Mutating a nanobody against a thioredoxin-like protein

The target is a thioredoxin-like fold domain-containing protein from Gammaproteobacteria: MKKITVYGSGCAACHKLKKLVENLIKENNVTAEVQYSDNFAEMAKLGILSVPAIAIDGQVKSSGSIPKRDEILKWLI

The starting nanobody, numbered sequentially rather than by an antibody scheme: QVQLVESGGGLVQAGDSLTLSCAASGRTISTYILGWFRQHPGKEREFVASIYPGDGRTYYADSVKGRFTISRDDVKNMVYLQMNSLKPEDTAVYYCAAVKLRRRGPGGYYEIYWGQGTQVTVSS

Structure prediction before any mutation:
Amino acid sequence: MKKITVYGSGCAACHKLKKLVENLIKENNVTAEVQYSDNFAEMAKLGILSVPAIAIDGQVKSSGSIPKRDEILKWLI
Amino acid sequence: QVQLVESGGGLVQAGDSLTLSCAASGRTISTYILGWFRQHPGKEREFVASIYPGDGRTYYADSVKGRFTISRDDVKNMVYLQMNSLKPEDTAVYYCAAVKLRRRGPGGYYEIYWGQGTQVTVSS
């Protein structure tokens, strides 16, 4: 079971990334837990200063952009 | 730019309480996330506590949760850390931090301003 965290500031782009990840999980029947965090301390610990960002099982995959569907899917499978 | 000066550090015994203060100048802090970090001898700076502007949400490191309380006074331009039930492992230099979300990229970029630090030493 993958643990996925989307980090954000509450912005539209941040919510767009969260929704994109949730949709990809549903469409591909991925077993994962998705959460959203606006906790700056957790972002700083991971070296995240630009949002939105996505981490999977504690590893930062992207920050400061919304990755394309193909990229996100590769991380999920 | 915001400038931060910590005060209130010192030598205390285990079980004591201590209040750290951080005076901000150059900018009002009302739109900043405010925090405290600490650095143990020979180690990297670690998160202690943060408090958000507006709703005042707070976050704490697990090691201090229940013992430390962060607060802010936007009128006086101050941030505080109340430290209760102090332990020798709390010995560190404590840094005040102010964090501003800047408009860069799709969701923003967090810019951090640091104070000079204040020493807290807890003897057993």

The site on the target combines helical residues (A12, A13, F40, A41 and M43 to K45) with loops (S9 to C11, N39, I48 to P52 and G64 to I66). Every structure and outcome here comes from computation, not experiment. Each trial mutates the incumbent, the best design so far.

1. What does I33->F do in CDR1, where the isoleucine rests against target F40? Prediction: it comes out far behind. The new ring finds no steady contact, and binder Y59 loses target N39. Phenylalanine may be too bulky here.

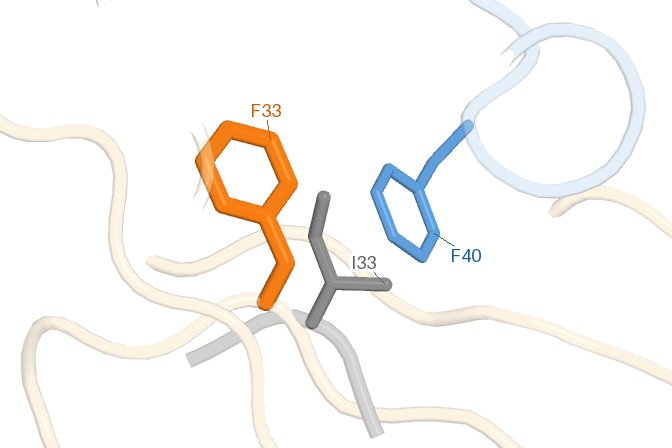
I33->F beside target F40, with the old side chain gray, the new one orange and target residues blue. Here and below, any dashes link polar atoms that lie close in one sampled model; the description keeps to bonds found in a majority of the models.

2. In CDR3, G108 makes a backbone hydrogen bond with target V51. How does G108->V fare? Prediction: the mutant lands far behind, and the model cannot place it with confidence. This close backbone approach probably depends on glycine's small size or flexibility.

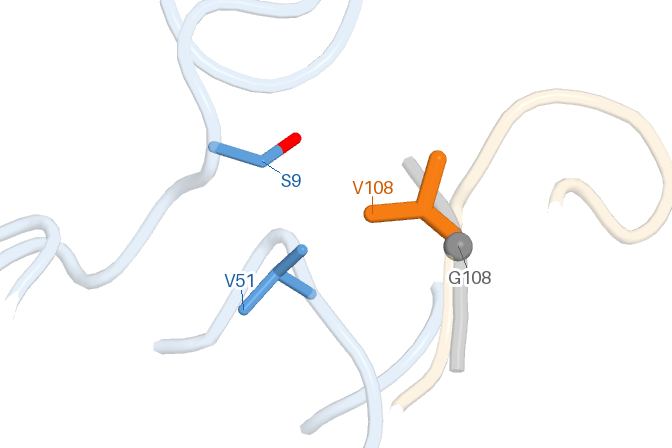
G108->V with target S9 and V51.

3. Y110 in CDR3 lies against target F40, M43 and L49 and hydrogen-bonds to the L49 backbone. What about Y110->W? Prediction: tryptophan comes out ahead and joins the incumbent. It keeps those contacts, and its broader ring may cover this hydrophobic patch better. Binder F37 reaches target F40, while binder P106 trades target P52 and G64 for backbone hydrogen bonds with A12 and A13. Binder G107 loses its bond to target S9.

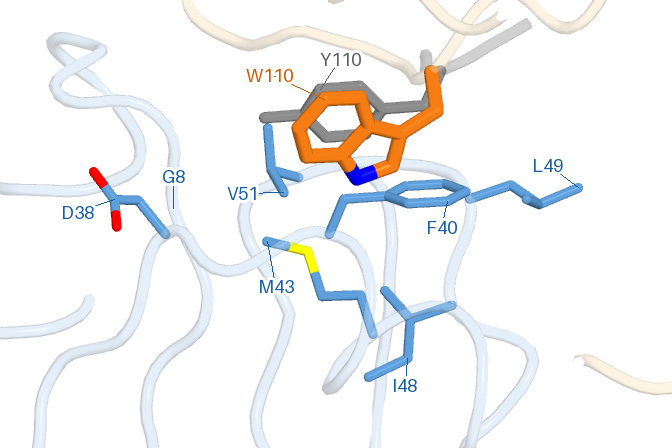
Y110->W among target F40, M43 and L49.

4. With W110 now on that patch, what follows from W110->F? Prediction: phenylalanine falls behind. It touches the same residues, but binder F37, P106 and G107 revert to their earlier contacts. In this design, the larger ring seems to influence how the loop sits.

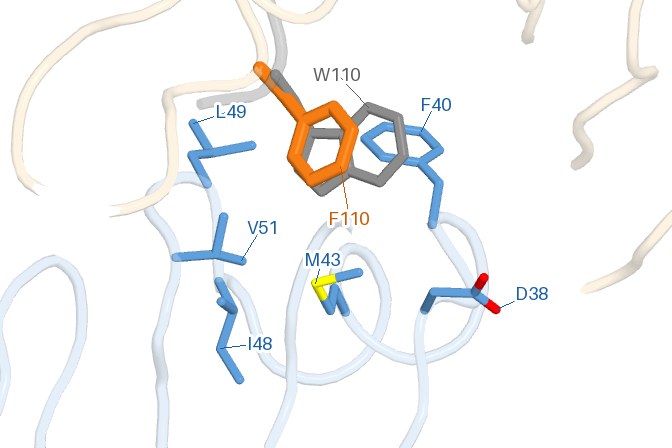
W110->F among target F40, M43 and L49.

5. Y59 in CDR2 leans on target N39 and A41. How does Y59->E compare? Prediction: the two finish about level, so tyrosine stays. Glutamate hydrogen-bonds to N39 and still touches A41, though binder I112 loses target F40. A polar contact can apparently substitute for the ring.

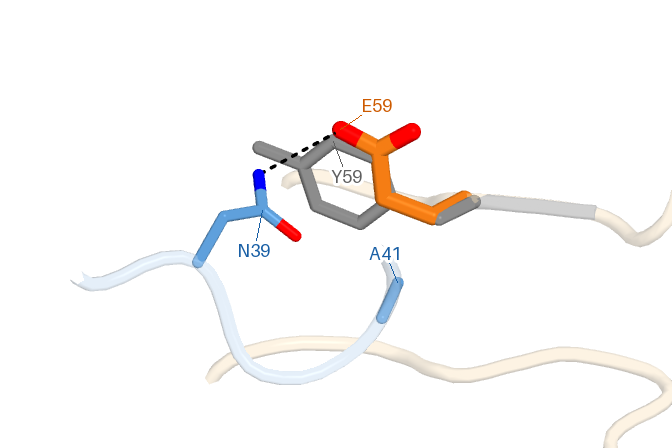
Y59->E beside target N39 and A41.

6. The binder's S50, in CDR2, only grazes target F40 and A41. What happens with S50->N? Prediction: it comes out far behind. Asparagine adds no real contact, and the binder loses F47's packing on target A44, along with backbone bonds from Y60 to target K45 and from P106 to target A12. The larger side chain may nudge the proteins out of register.

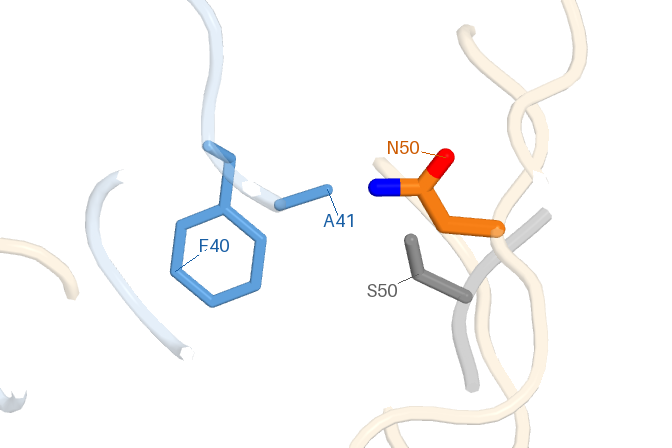
Binder S50->N near target F40 and A41.

7. And S50->H, at the same lightly touching serine? Prediction: histidine also trails by a wide margin. It packs against target F40 and A41 and hydrogen-bonds to the A41 backbone, but binder F37 loses target A44, and P106 loses its bonds to target A12 and A13. Both replacements suggest that this position needs to stay small.

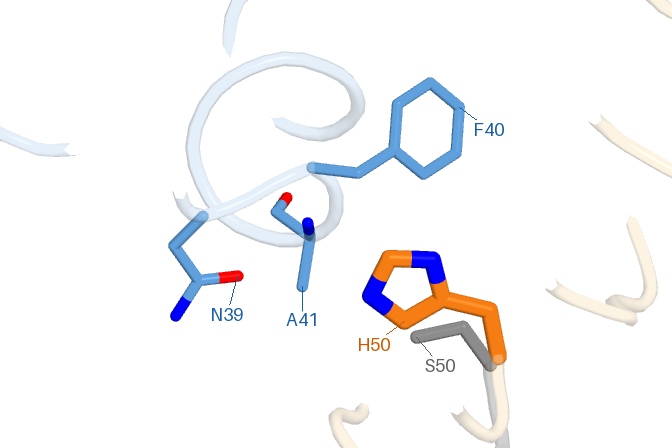
Binder S50->H near target N39, F40 and A41.

8. L101 in CDR3 sits against target S9. What is the effect of L101->K? Prediction: the design drops far behind. Lysine still touches S9, but binder P106 shifts from target A12 and A13 toward P52 and G64. Another positive charge among the binder's K100 and R102 to R104 may unsettle the loop.

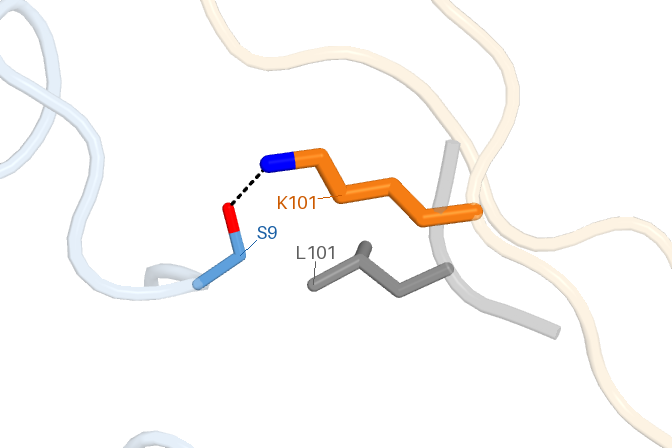
L101->K beside target S9.

9. Y109 in CDR3 packs against the target's S50. Where does Y109->E place? Prediction: behind the incumbent. Glutamate merely brushes target L49 and S50, and binder P106 again leaves target A12 and A13. The flat ring probably supports the loop in a way a flexible, charged side chain cannot.

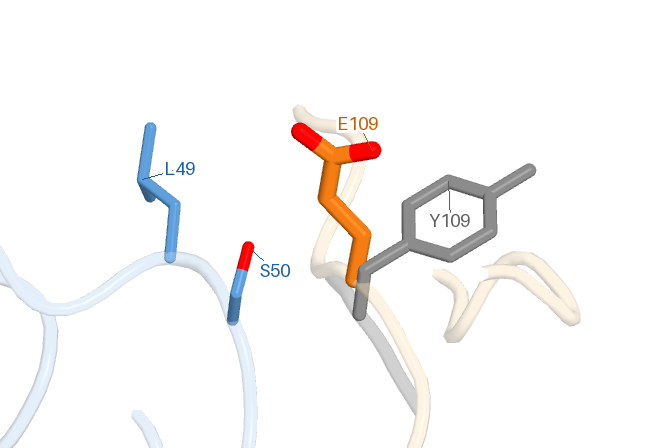
Y109->E near target L49 and S50.

10. Binder L101 touches target S9, and G108 bonds to the backbone of target V51. What does L101->G + G108->W do? Prediction: the pair comes out far behind, with no reliable placement on the target. The effects cannot be separated, though the result fits the earlier trouble with a side chain at 108.

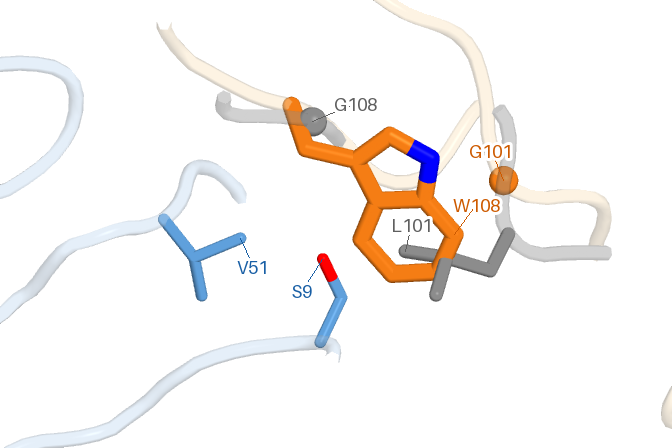
L101->G + G108->W with target S9 and V51.

11. Y52 in CDR2 hydrogen-bonds to the backbone of target F40. How does Y52->N turn out? Prediction: it moves ahead and becomes the incumbent. Asparagine has no lasting target contact, and binder K65 now lies near the like-charged target K45. The contacts do not explain this gain.

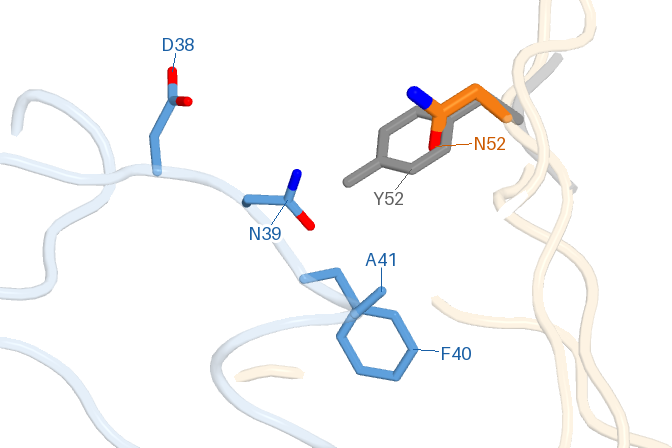
Y52->N near target D38 to A41.

12. In CDR3, G107 skims target C11, A13, V51 and P52, while I112 rests on target F40. What comes of G107->F + I112->Y? Prediction: the pair comes out ahead, and both mutations are carried forward. F107 packs against target A13, P52, G64 and S65, and Y112 keeps F40. Binder F37 loses target F40, P106 stops packing on target A13, and the two lysines separate. The new ring at 107 plausibly fills unused space, but neither mutation is tested alone.

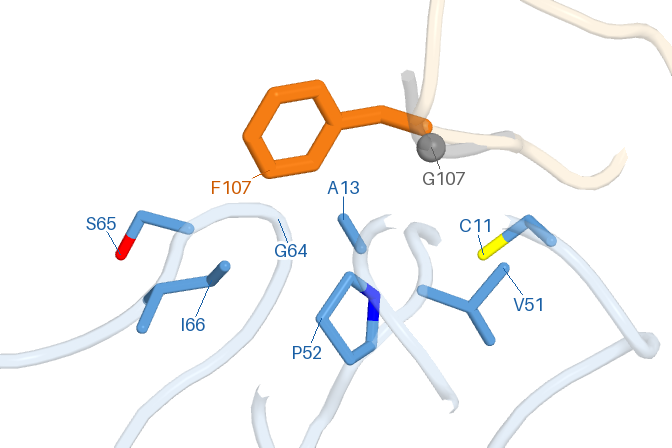
G107->F, from the paired mutation, with target A13, P52, G64 and S65.

13. Y112 now lies against target F40. What does Y112->M change? Prediction: the outcome is much the same, and tyrosine remains. Methionine touches target F40 and L49, suggesting that nonpolar contact here does not require a ring.

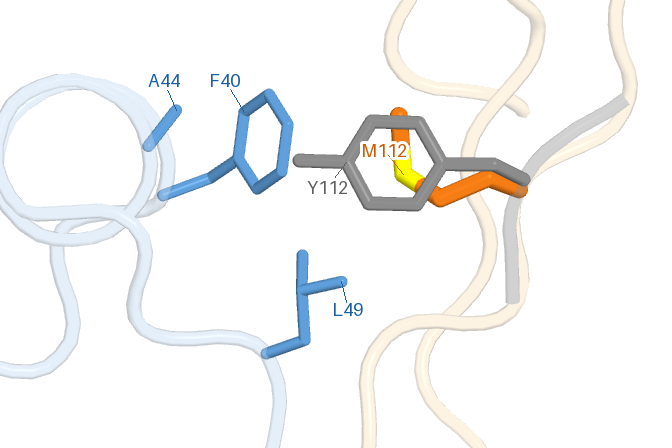
Y112->M near target F40, A44 and L49.

14. L101 still packs against target S9. What about L101->E? Prediction: neither ahead nor behind, so leucine is kept. Glutamate touches and hydrogen-bonds to S9, and binder R103 bonds to that serine's backbone. A negative charge may suit this positive loop better than lysine does, although the two are tested in different incumbents.

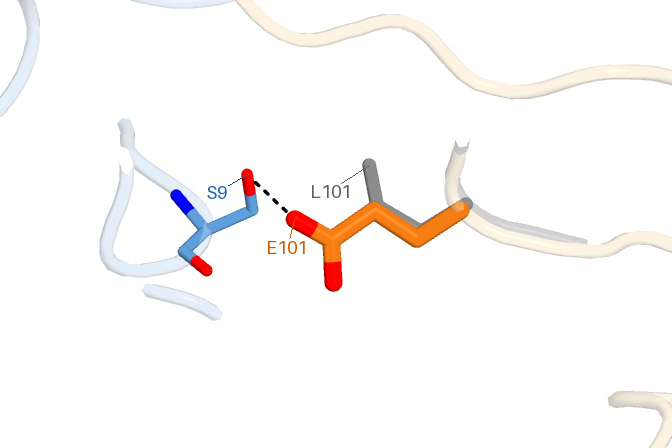
L101->E beside target S9.

15. V99 in CDR3 also presses on target F40. How does V99->N do? Prediction: it comes out behind. The contact persists, but a polar amide is probably a poorer partner than valine for the target's nonpolar ring.

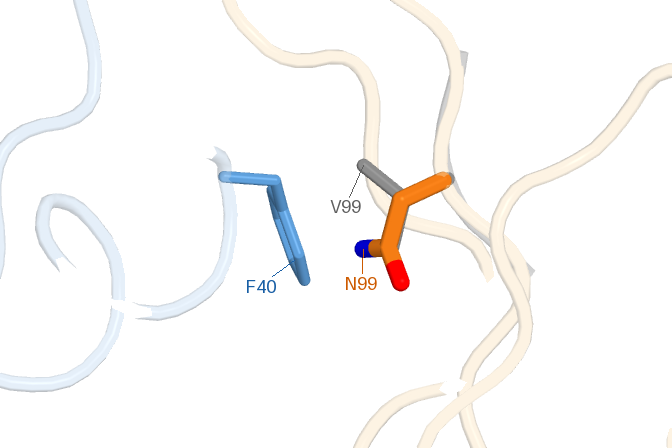
V99->N beside target F40.

16. W110 still covers target F40, M43 and L49. How does W110->F fare in the present incumbent? Prediction: this time it is about even, and tryptophan stays. Phenylalanine keeps the packing and the backbone bond to L49. The mutations adopted since trial 4 may make the loop less reliant on the larger ring.

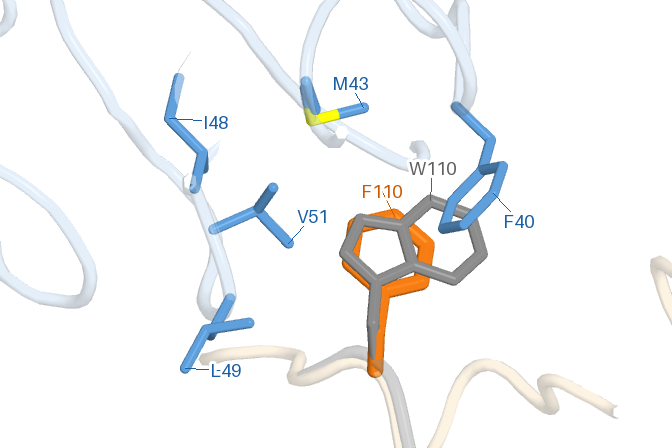
W110->F in the later incumbent, with target F40, M43 and L49.

The best design comes from trial 12 and carries Y52->N + G107->F + Y110->W + I112->Y. It comes out far ahead of the start in the prediction, with a confidently modelled interface: QVQLVESGGGLVQAGDSLTLSCAASGRTISTYILGWFRQHPGKEREFVASINPGDGRTYYADSVKGRFTISRDDVKNMVYLQMNSLKPEDTAVYYCAAVKLRRRGPFGYWEYYWGQGTQVTVSS

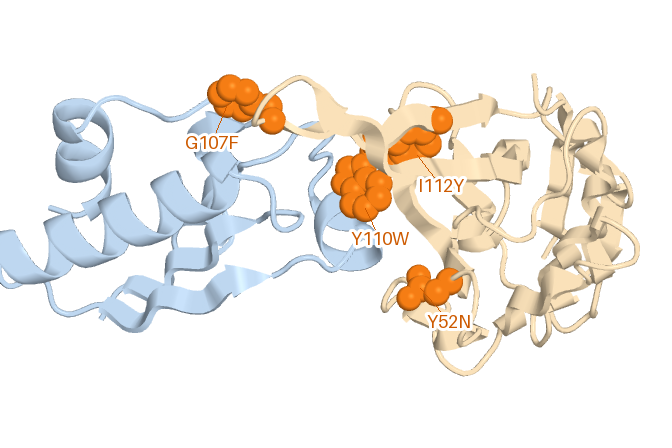
The final complex, with the target pale blue, the binder pale orange and side chains that differ from the start as orange spheres.

What does this target want? The predictions favor a largely nonpolar surround for its F40, supplied by binder I33, V99, W110 and Y112. Position 110, which also covers target M43 and L49, suits tryptophan or, in the final design, phenylalanine. Methionine serves as well as tyrosine at 112.

They also favor a CDR3 whose backbone bonds to target A13, V51 and L49 through P106, G108 and W110. Around those bonds sit Y109, against the target's S50, and F107, against target A13, P52, G64 and S65, though F107's benefit is seen only together with Y112. Binder F37, F47 and Y60 hold the target's A41 to K45 stretch. Asparagine is preferred to tyrosine at binder position 52, and glutamate is tolerated at 59 and 101.

The changes to avoid, on these predictions, are replacing G108, enlarging the binder's S50, and introducing phenylalanine at 33, asparagine at 99, lysine at 101 or glutamate at 109.